Side-chain edits in an antibody against a plant Gnk2-homologous domain

The target is the Gnk2-homologous domain of putative cysteine-rich receptor-like protein kinase 39 from Arabidopsis thaliana.

Target sequence: VGCTGSFFNGNSSYAQNRRDLFSTLPNKVVTNGGFYNSSLGKSPNIVHAVALCGRGYEQQACIRCVDSAIQGILTTTSCLNRVDSFTWDKDEEDNVSCLVSTSNHST

Starting antibody Fv, numbered sequentially along each chain: VH: QVQLVQSGAEVKKPGASVKVSCKAFGYTFTNYVIHWVRQAPGQGLEWVGWIDPNSGDTRYAQKFQGRVTMTRDTSISTAYMELSRLRSDDTAVYYCARSPLDNVGALDSWGQGTMVTVSS VL: DIQMTQSPSSVSASVGDRVTIACQASQYVLSLLNWYQQRPGKAPQLLIYKAYRLKSGVPSRFSGSGSGTDFTLTINSLQPEDFATYYCQQAFDMSLTFGGGTKLEIK

In silico complex, binder last:
């Protein structure tokens, strides 16, 4: 899990927008064929997020992997209040890899 | 072996302050966040806040904001929680507990608890 | 704050029984849900983190399941040492909250 960029307040609109966006990513990545990007909020509190599932894409394994990747971002102290985050994870049960990234910049 | 040892029981009057200590043993103190959780007699668990021992950064539950201060002294691997303007409903056992820096919110080791009694 | 509701508040069971305990969050928390055991007069101890992951040293008769808002702790083949109070706790936002507890008593 890697996190950089500006700090934000945990009670801010950015923090709430990030949590709201994260709650949708596990299902959205699957319903969008293994890749999903989305944005929530208004500048300067806009959050951009990307999720993708890799090799051996199986729907429930992808959901678990993306959920687990987000958990890493939300539970790592160096990431709690940073606007830029990136992680990948692996679902050991079904050997599926995934990636989640957030930022306040669009790509 | 991991151990968190807390200071002894306290009896306080309403309006006073209390400061509870939590000394860490058997692990690298700065690799773990320290939480404080309280439990009123016969009641459930209530999170008070946490401190990151590296930075000294804190986060407090909203109901305690303005009355609680969490500090640490890394040279003696000790965390502190001070609660001011005590009232009778602050009577509880106060626990310290740790979380890994990469799994914050999972309280994997707990102190023995410190009973704080607030009575007039 | 995210409210955590446990049910039942108490349950009476015999050694060897299978027991399930439910926990419901007031909003989506991914799989960021932990379970604790508290024996009388003792501090709580972590059993399960991230919904289903057993802490090292926890017997395999304990298992967790669920994601989102609905979670379950299951104890297969109860042992005498399992009679305790069990708490769920969410870690999705930075304001940790616990369920009200479920007291497991000997029948």
């Amino acid at each position: 899990v890697g996190c950089t960029g500006s700090f934000f307040n945990g009670n801010s609109s950015y923090a709430q927008n990030r949590r709201d966006l994260f709650s949708t990513l596990p299902n959205k990545v699957v319903t969008n064929g293994g890749f999903y990007n989305s944005s929530l909020g208004k500048s300067p509190n806009i959050v951009h997020a990307v999720a993708l599932c890799g090799r051996g894409y199986e729907q429930q394994a992808c959901i678990r992997c993306v959920d687990s990747a987000i958990q890493g971002i939300l539970t790592t102290t160096s990431c709690l209040n940073r606007v830029d985050s990136f992680t990948w994870d692996k679902d050991e049960e079904d050997n599926v890899s995934c990636l989640v990234s957030t930022s306040n910049h669009s790509t | 072996q991991v151990q968190l040892v807390q200071s002894g029981a306290e009896v306080k009057k309403p309006g006073a302050s209390v400061k509870v200590s939590c000394k860490a043993f058997g692990y690298t103190f700065t690799n773990y966040v320290i939480h404080w959780v309280r439990q009123a007699p016969g009641q459930g668990l209530e999170w008070v806040g946490w401190i990151d021992p590296n930075s000294g950064d804190t986060r407090y539950a909203q109901k305690f904001q303005g009355r609680v201060t969490m500090t640490r002294d890394t040279s003696i691997s000790t965390a502190y929680m001070e609660l001011s303007r005590l009232r009778s409903d602050d009577t509880a056992v106060y626990y310290c507990a740790r979380s890994p820096l990469d799994n914050v919110g999972a309280l994997d080791s707990w102190g023995q608890g410190t009973m704080v009694t607030v009575s007039s | 704050d995210i409210q955590m509701t446990q049910s039942p508040s108490s349950v009476s069971a015999s050694v060897g029984d299978r027991v399930t305990i439910a926990c419901q969050a007031s909003q989506y928390v991914l799989s960021l849900l932990n379970w604790y055991q508290q024996r009388p007069g003792k501090a709580p101890q972590l059993l399960i983190y991230k919904a289903y992951r057993l802490k090292s040293g926890v017997p395999s008769r304990f298992s967790g399941s669920g994601s989102g808002t609905d979670f379950t702790l299951t104890i297969n083949s109860l042992q005498p040492e399992d009679f305790a109070t069990y708490y769920c706790q969410q870690a999705f936002d930075m304001s940790l909250t616990f369920g009200g507890g479920t007291k497991l008593e000997i029948k």

All structures and effects on binding are computed rather than measured, and may be mistaken.

The first variant changes heavy-chain V to T at position 33, R to L at 59 and V to T at 104, and light-chain R to S at 53. By the score it is inferior to the starting design, which remains the baseline. Only heavy-chain V104 has substantial contacts to lose: a backbone hydrogen bond with target T75 and packing against T77. The new complex is too uncertain to show their fate.

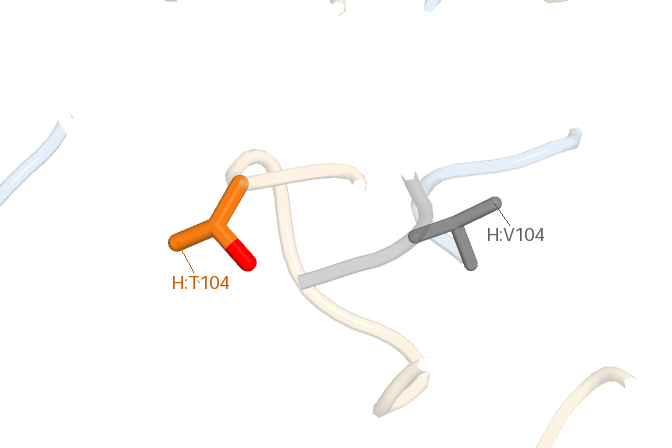
Heavy-chain V to T at position 104, with the old binder overlaid on the new pose; old side chains are gray, new ones orange and target residues blue, though none is near enough to appear here. The close-ups each come from a single predicted structure, whose polar contacts are dashed; the discussion ignores those that don't recur across predictions.

Changing heavy-chain R to N at position 59, D to L at 102 and V to L at 104, with light-chain Y to L at 28, gives a far inferior variant. It has no reliable placement on the target. Losing the light-chain Y28 ring that rests on target S23 may contribute, but the edits cannot be separated.

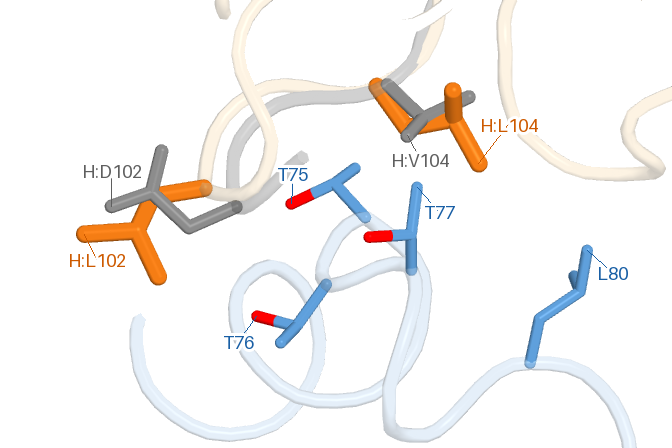
Heavy-chain V to L at position 104 and D to L at 102, with target T75, T76, T77 and L80.

Next come heavy-chain D to Y at position 102 and G to F at 105. The pair is slightly superior by the score and enters the baseline. Heavy-chain Y102 makes a backbone hydrogen bond to target T75, which the aspartate only grazes, and F105 packs against the same threonine. Adding a ring where glycine offers no side chain plausibly improves coverage of this helix, although heavy-chain N103 loses its backbone bond there.

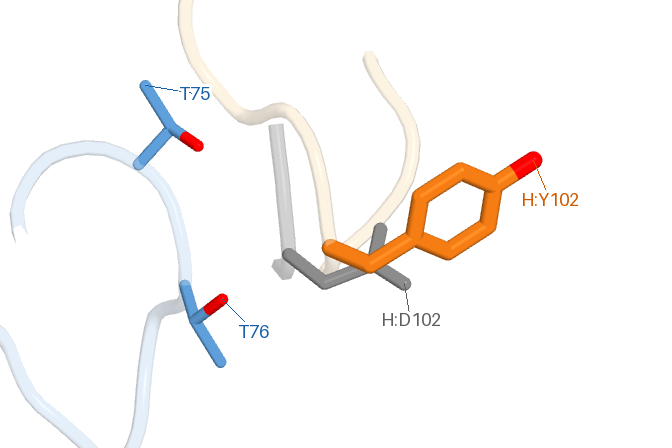
Heavy-chain D to Y at position 102, with target T75 and T76.

A variant with heavy-chain F to S at position 29 and V to T at 104, plus light-chain F to Y at 92, is about level with the baseline and is not kept. Heavy-chain T104 lacks the valine's backbone bond and packing at target T75, while light-chain Y92 retains target R19 and L74 but loses F22. A new hydrogen bond from heavy-chain D52 to target T77 may help compensate.

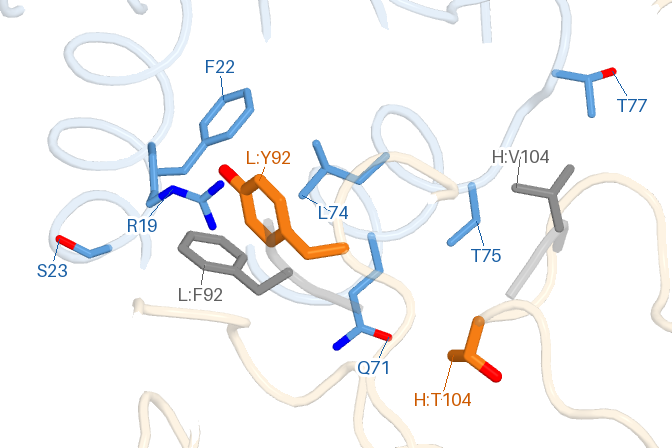
Light-chain F to Y at position 92 and heavy-chain V to T at 104, with target residues including R19, F22, L74 and T75.

Heavy-chain D to N at position 52 together with light-chain L to M at 32 is inferior by the score. Neither residue at heavy-chain 52 holds a stable contact. Light-chain M32 keeps target Q71 and trades T75 for L74, while light-chain F92 leaves target F22. Other contacts appear, so the decline has no clear explanation.

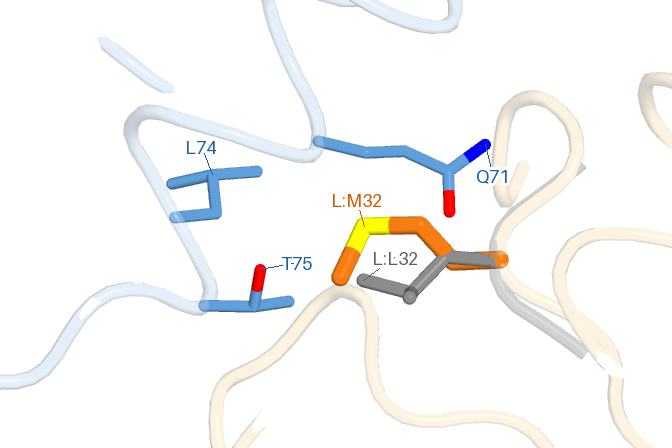
Light-chain L to M at position 32, with target Q71, L74 and T75.

The same edits, heavy-chain D to N at position 52 and light-chain L to M at 32, are then joined by heavy-chain N to R at 103 and D to Y at 108. This variant is far inferior. In the baseline, heavy-chain N103 only brushes target T75 and D108 has no regular partner. Without a dependable model of the new complex, the cause stays open.

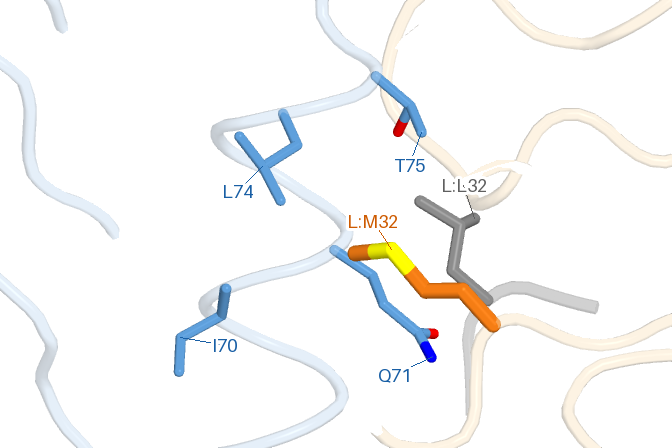
Light-chain L to M at position 32, with target I70, Q71, L74 and T75.

Another variant combines heavy-chain D to N at position 52, P to S at 100 and N to D at 103 with light-chain M to E at 94. The score is essentially unchanged, and the baseline stands. Light-chain M94 lies against target L74 and L80, whereas the glutamate hydrogen-bonds to target N81. A polar contact may partly replace nonpolar packing here, though contacts elsewhere also change.

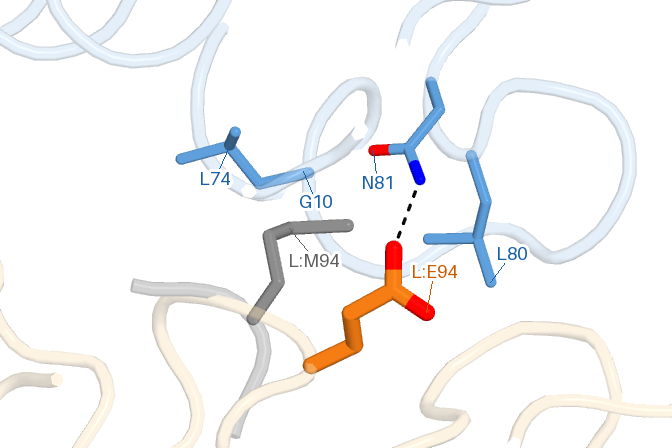
Light-chain M to E at position 94, with target G10, L74, L80 and N81.

With heavy-chain W to Y at position 50 and light-chain F to E at 92, the design is far inferior by the score. Heavy-chain W50 ordinarily covers target L80, and light-chain F92 meets target R19, F22 and L74. Shrinking one ring and replacing the other with a charge probably suits these largely nonpolar partners poorly, despite the nearby arginine. No trustworthy pose is available to confirm this.

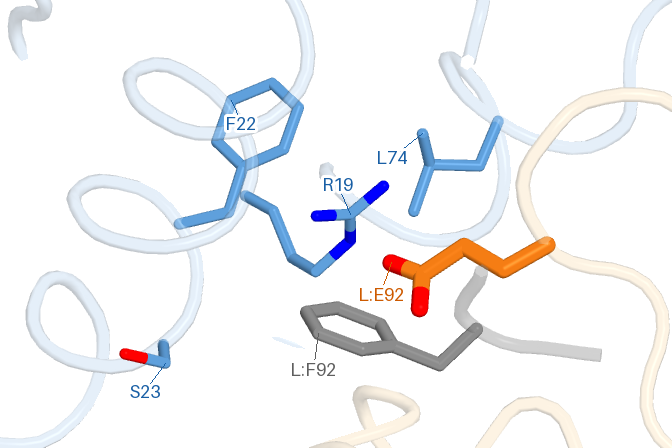
Light-chain F to E at position 92, with target R19, F22, S23 and L74.

Heavy-chain N to R at position 103, with light-chain A to N at 91 and F to Y at 92, is slightly superior and becomes the baseline. The pose shifts. Unlike the short asparagine, heavy-chain R103 reaches widely across the target, packing on G72, hydrogen-bonding with T75 and T87, and forming a salt bridge with D89. This may outweigh the contacts that heavy-chain V104 loses. Light-chain N91 only skims the surface, and Y92 keeps a ring against target R19 and L74.

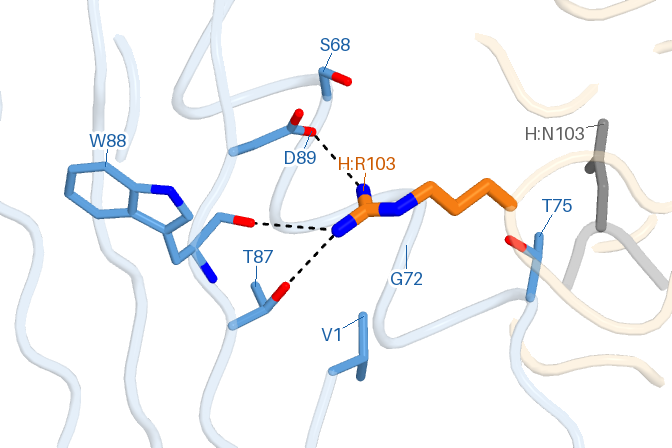
Heavy-chain N to R at position 103, with target residues including G72, T75, T87 and D89.

The next edits are heavy-chain Y to A at position 102 and R to D at 103, and light-chain N to A at 91 and Y to F at 92. The result is far inferior, with no credible docking arrangement. Alanine removes the ring that contacts target T76, and aspartate reverses the charge that pairs with target D89. Both are plausible costs, but neither is isolated.

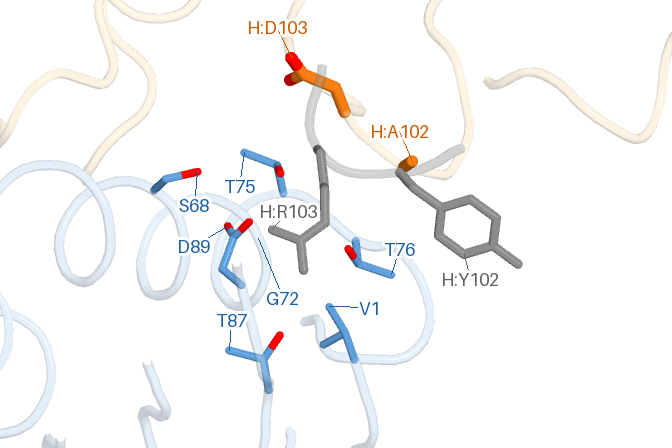
Heavy-chain R to D at position 103 and Y to A at 102, with target residues including T75, T76, T87 and D89.

Heavy-chain D to N at position 52 and S to Q at 99 now accompany light-chain L to M at 32 and K to A at 55. Slightly superior by the score, this set is carried forward. Heavy-chain N52 preserves the hydrogen bond to target T77, and Q99 grazes target T75. Light-chain M32 keeps target Q71 and L74 but releases T75, while light-chain A55 has no stable contact. The edits at 52 and 32 are inferior as a pair in the earlier baseline, so their value seems to depend on the surrounding sequence.

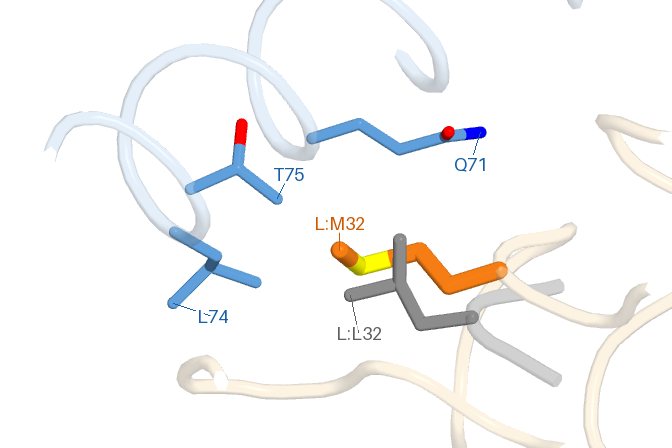
Light-chain L to M at position 32, beside target Q71, L74 and T75.

Changing heavy-chain S to N at position 55 and L to G at 101 makes the design inferior. Neither position engages the target consistently, before or after. Light-chain Q27 and Y28 lose contacts with target R19 while heavy-chain Y102 gains others, suggesting an indirect effect on how the antibody sits.

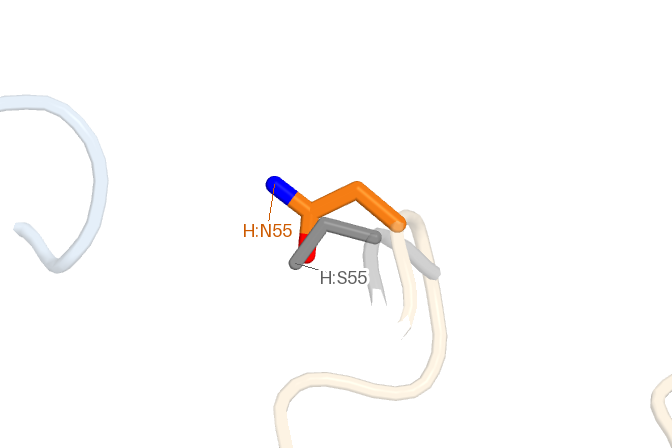
Heavy-chain S to N at position 55, with no target residue close enough to draw.

Returning heavy-chain R to N at position 103 and light-chain M to L at 32 proves far inferior by the score. The baseline arginine hydrogen-bonds to the backbone of target K90, and the methionine lies on target Q71 and L74. The pose may have come to rely on one or both long, flexible side chains, but the variant cannot be placed reliably.

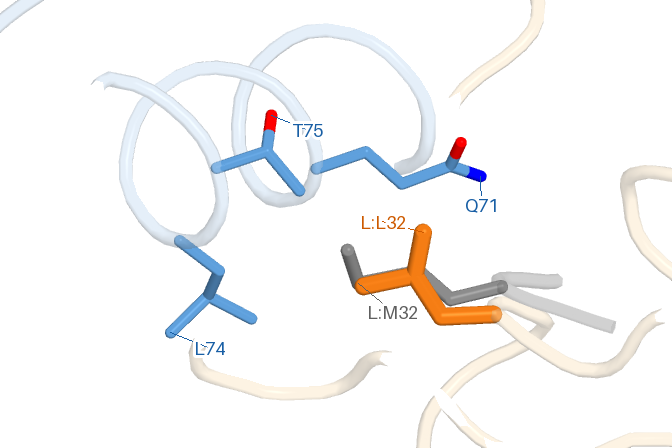
Light-chain M to L at position 32, with target Q71, L74 and T75.

Light-chain S to Q at position 31 and N to H at 91 yield a far inferior variant. Light-chain S31 hydrogen-bonds to target D67 through both backbone and side chain, whereas glutamine scarcely meets it. Histidine, like asparagine, only grazes target T75. The likelier cost is therefore the loss of a small hydroxyl residue that fits close to the helix, although bonds to target R19 and K90 also disappear.

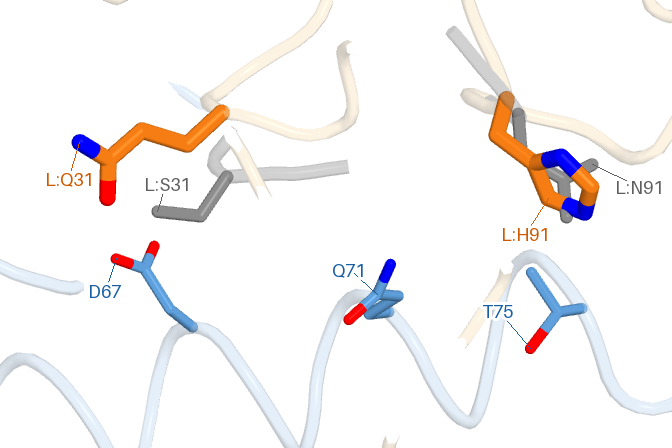
Light-chain S to Q at position 31 and N to H at 91, with target D67, Q71 and T75.

Swapping two light-chain neighbours, Y to R at position 52 and R to Y at 53, is slightly inferior by the score. The first edit replaces packing on target R64 with a positive charge close to that arginine. The second gives up salt bridges with target D91, E93 and D94. The charge appears better placed facing the acidic patch.

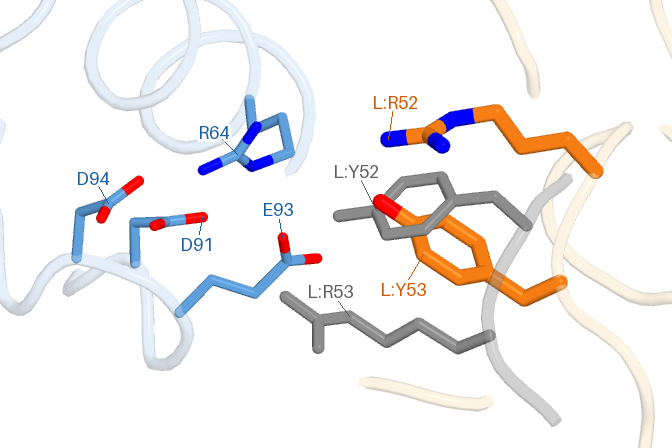
Light-chain Y to R at position 52 and R to Y at 53, with target R64, D91, E93 and D94.

When the light chain reverts from M to L at position 32 and Y to F at 92, the design is far inferior. Both baseline residues pack against target L74, so even conservative edits may disturb a shared fit. The new pose is too doubtful to explain so large a decline.

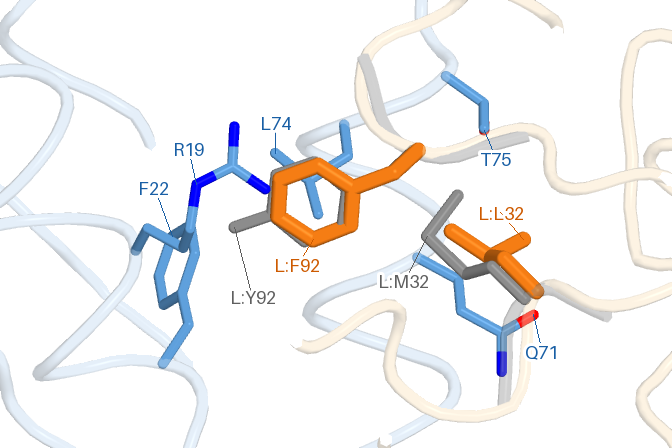
Light-chain M to L at position 32 and Y to F at 92, with target R19, F22, Q71, L74 and T75.

A further variant changes heavy-chain F to S at position 29, N to D at 31 and L to G at 101, and light-chain D to N at 93. It is superior by the score and becomes the baseline. Light-chain D93 forms a salt bridge with target R18. The neutral amide instead hydrogen-bonds to target R18 and N81, and the residue packs on target L74. The backbones of light-chain N93 and M94 both bond to that leucine's backbone, while heavy-chain R103 loses target K90. This closer fit may explain the gain, though the heavy-chain edits, which make no lasting contact, could act indirectly.

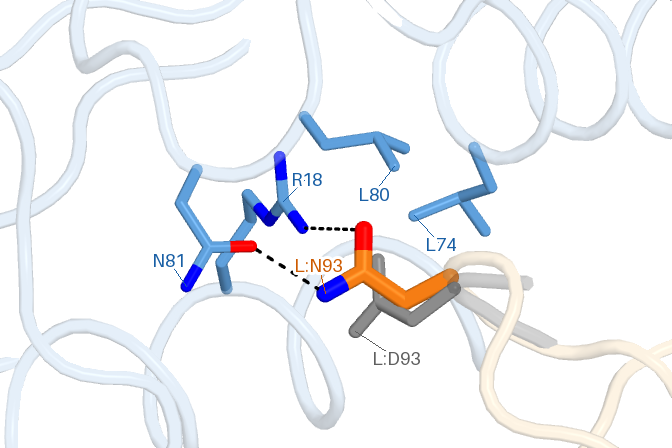
Light-chain D to N at position 93, with target R18, L74, L80 and N81.

This variant is the best overall, far superior to the start by the score, and its interface is predicted with moderate confidence.

Final sequence: VH: QVQLVQSGAEVKKPGASVKVSCKAFGYTSTDYVIHWVRQAPGQGLEWVGWINPNSGDTRYAQKFQGRVTMTRDTSISTAYMELSRLRSDDTAVYYCARQPGYRVFALDSWGQGTMVTVSS VL: DIQMTQSPSSVSASVGDRVTIACQASQYVLSMLNWYQQRPGKAPQLLIYKAYRLASGVPSRFSGSGSGTDFTLTINSLQPEDFATYYCQQNYNMSLTFGGGTKLEIK

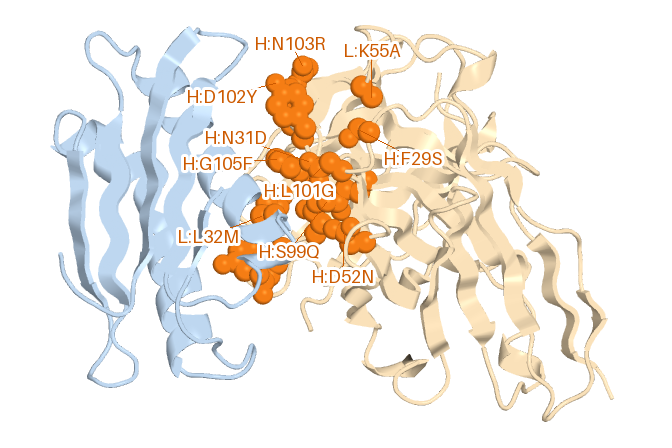
The whole final complex, with the target pale blue, the binder pale orange and side chains that differ from the start as orange spheres.

The predictions favor a binder that covers the target's helical surface from D67 to T77 with nonpolar side chains and borders it with hydrogen bonds. Aromatic rings suit heavy-chain 50, against target T77 and L80, heavy-chain 105, against target Q71, G72 and T75, and light-chain 92, against target R19 and L74. Light-chain Y28 and L30 extend the packing to target S23, F22 and I70, and methionine suits light-chain 32 in the final setting.

Compact polar residues are favored at the borders: light-chain S31 for target D67, light-chain N93 for target R18 and N81, and heavy-chain N52 for target T77. Long, positive side chains at heavy-chain 103 and light-chain 53 reach the acidic patch, pairing with target E92 and D91 respectively in the final model.

The predictions disfavor variants that shrink or remove the contacting rings, enlarge light-chain S31, replace heavy-chain R103 once it is engaged, or move the arginine from light-chain 53 to 52. Because every variant combines edits, these preferences are inferences, and an edit's predicted effect on binding needs checking again whenever the surrounding sequence changes.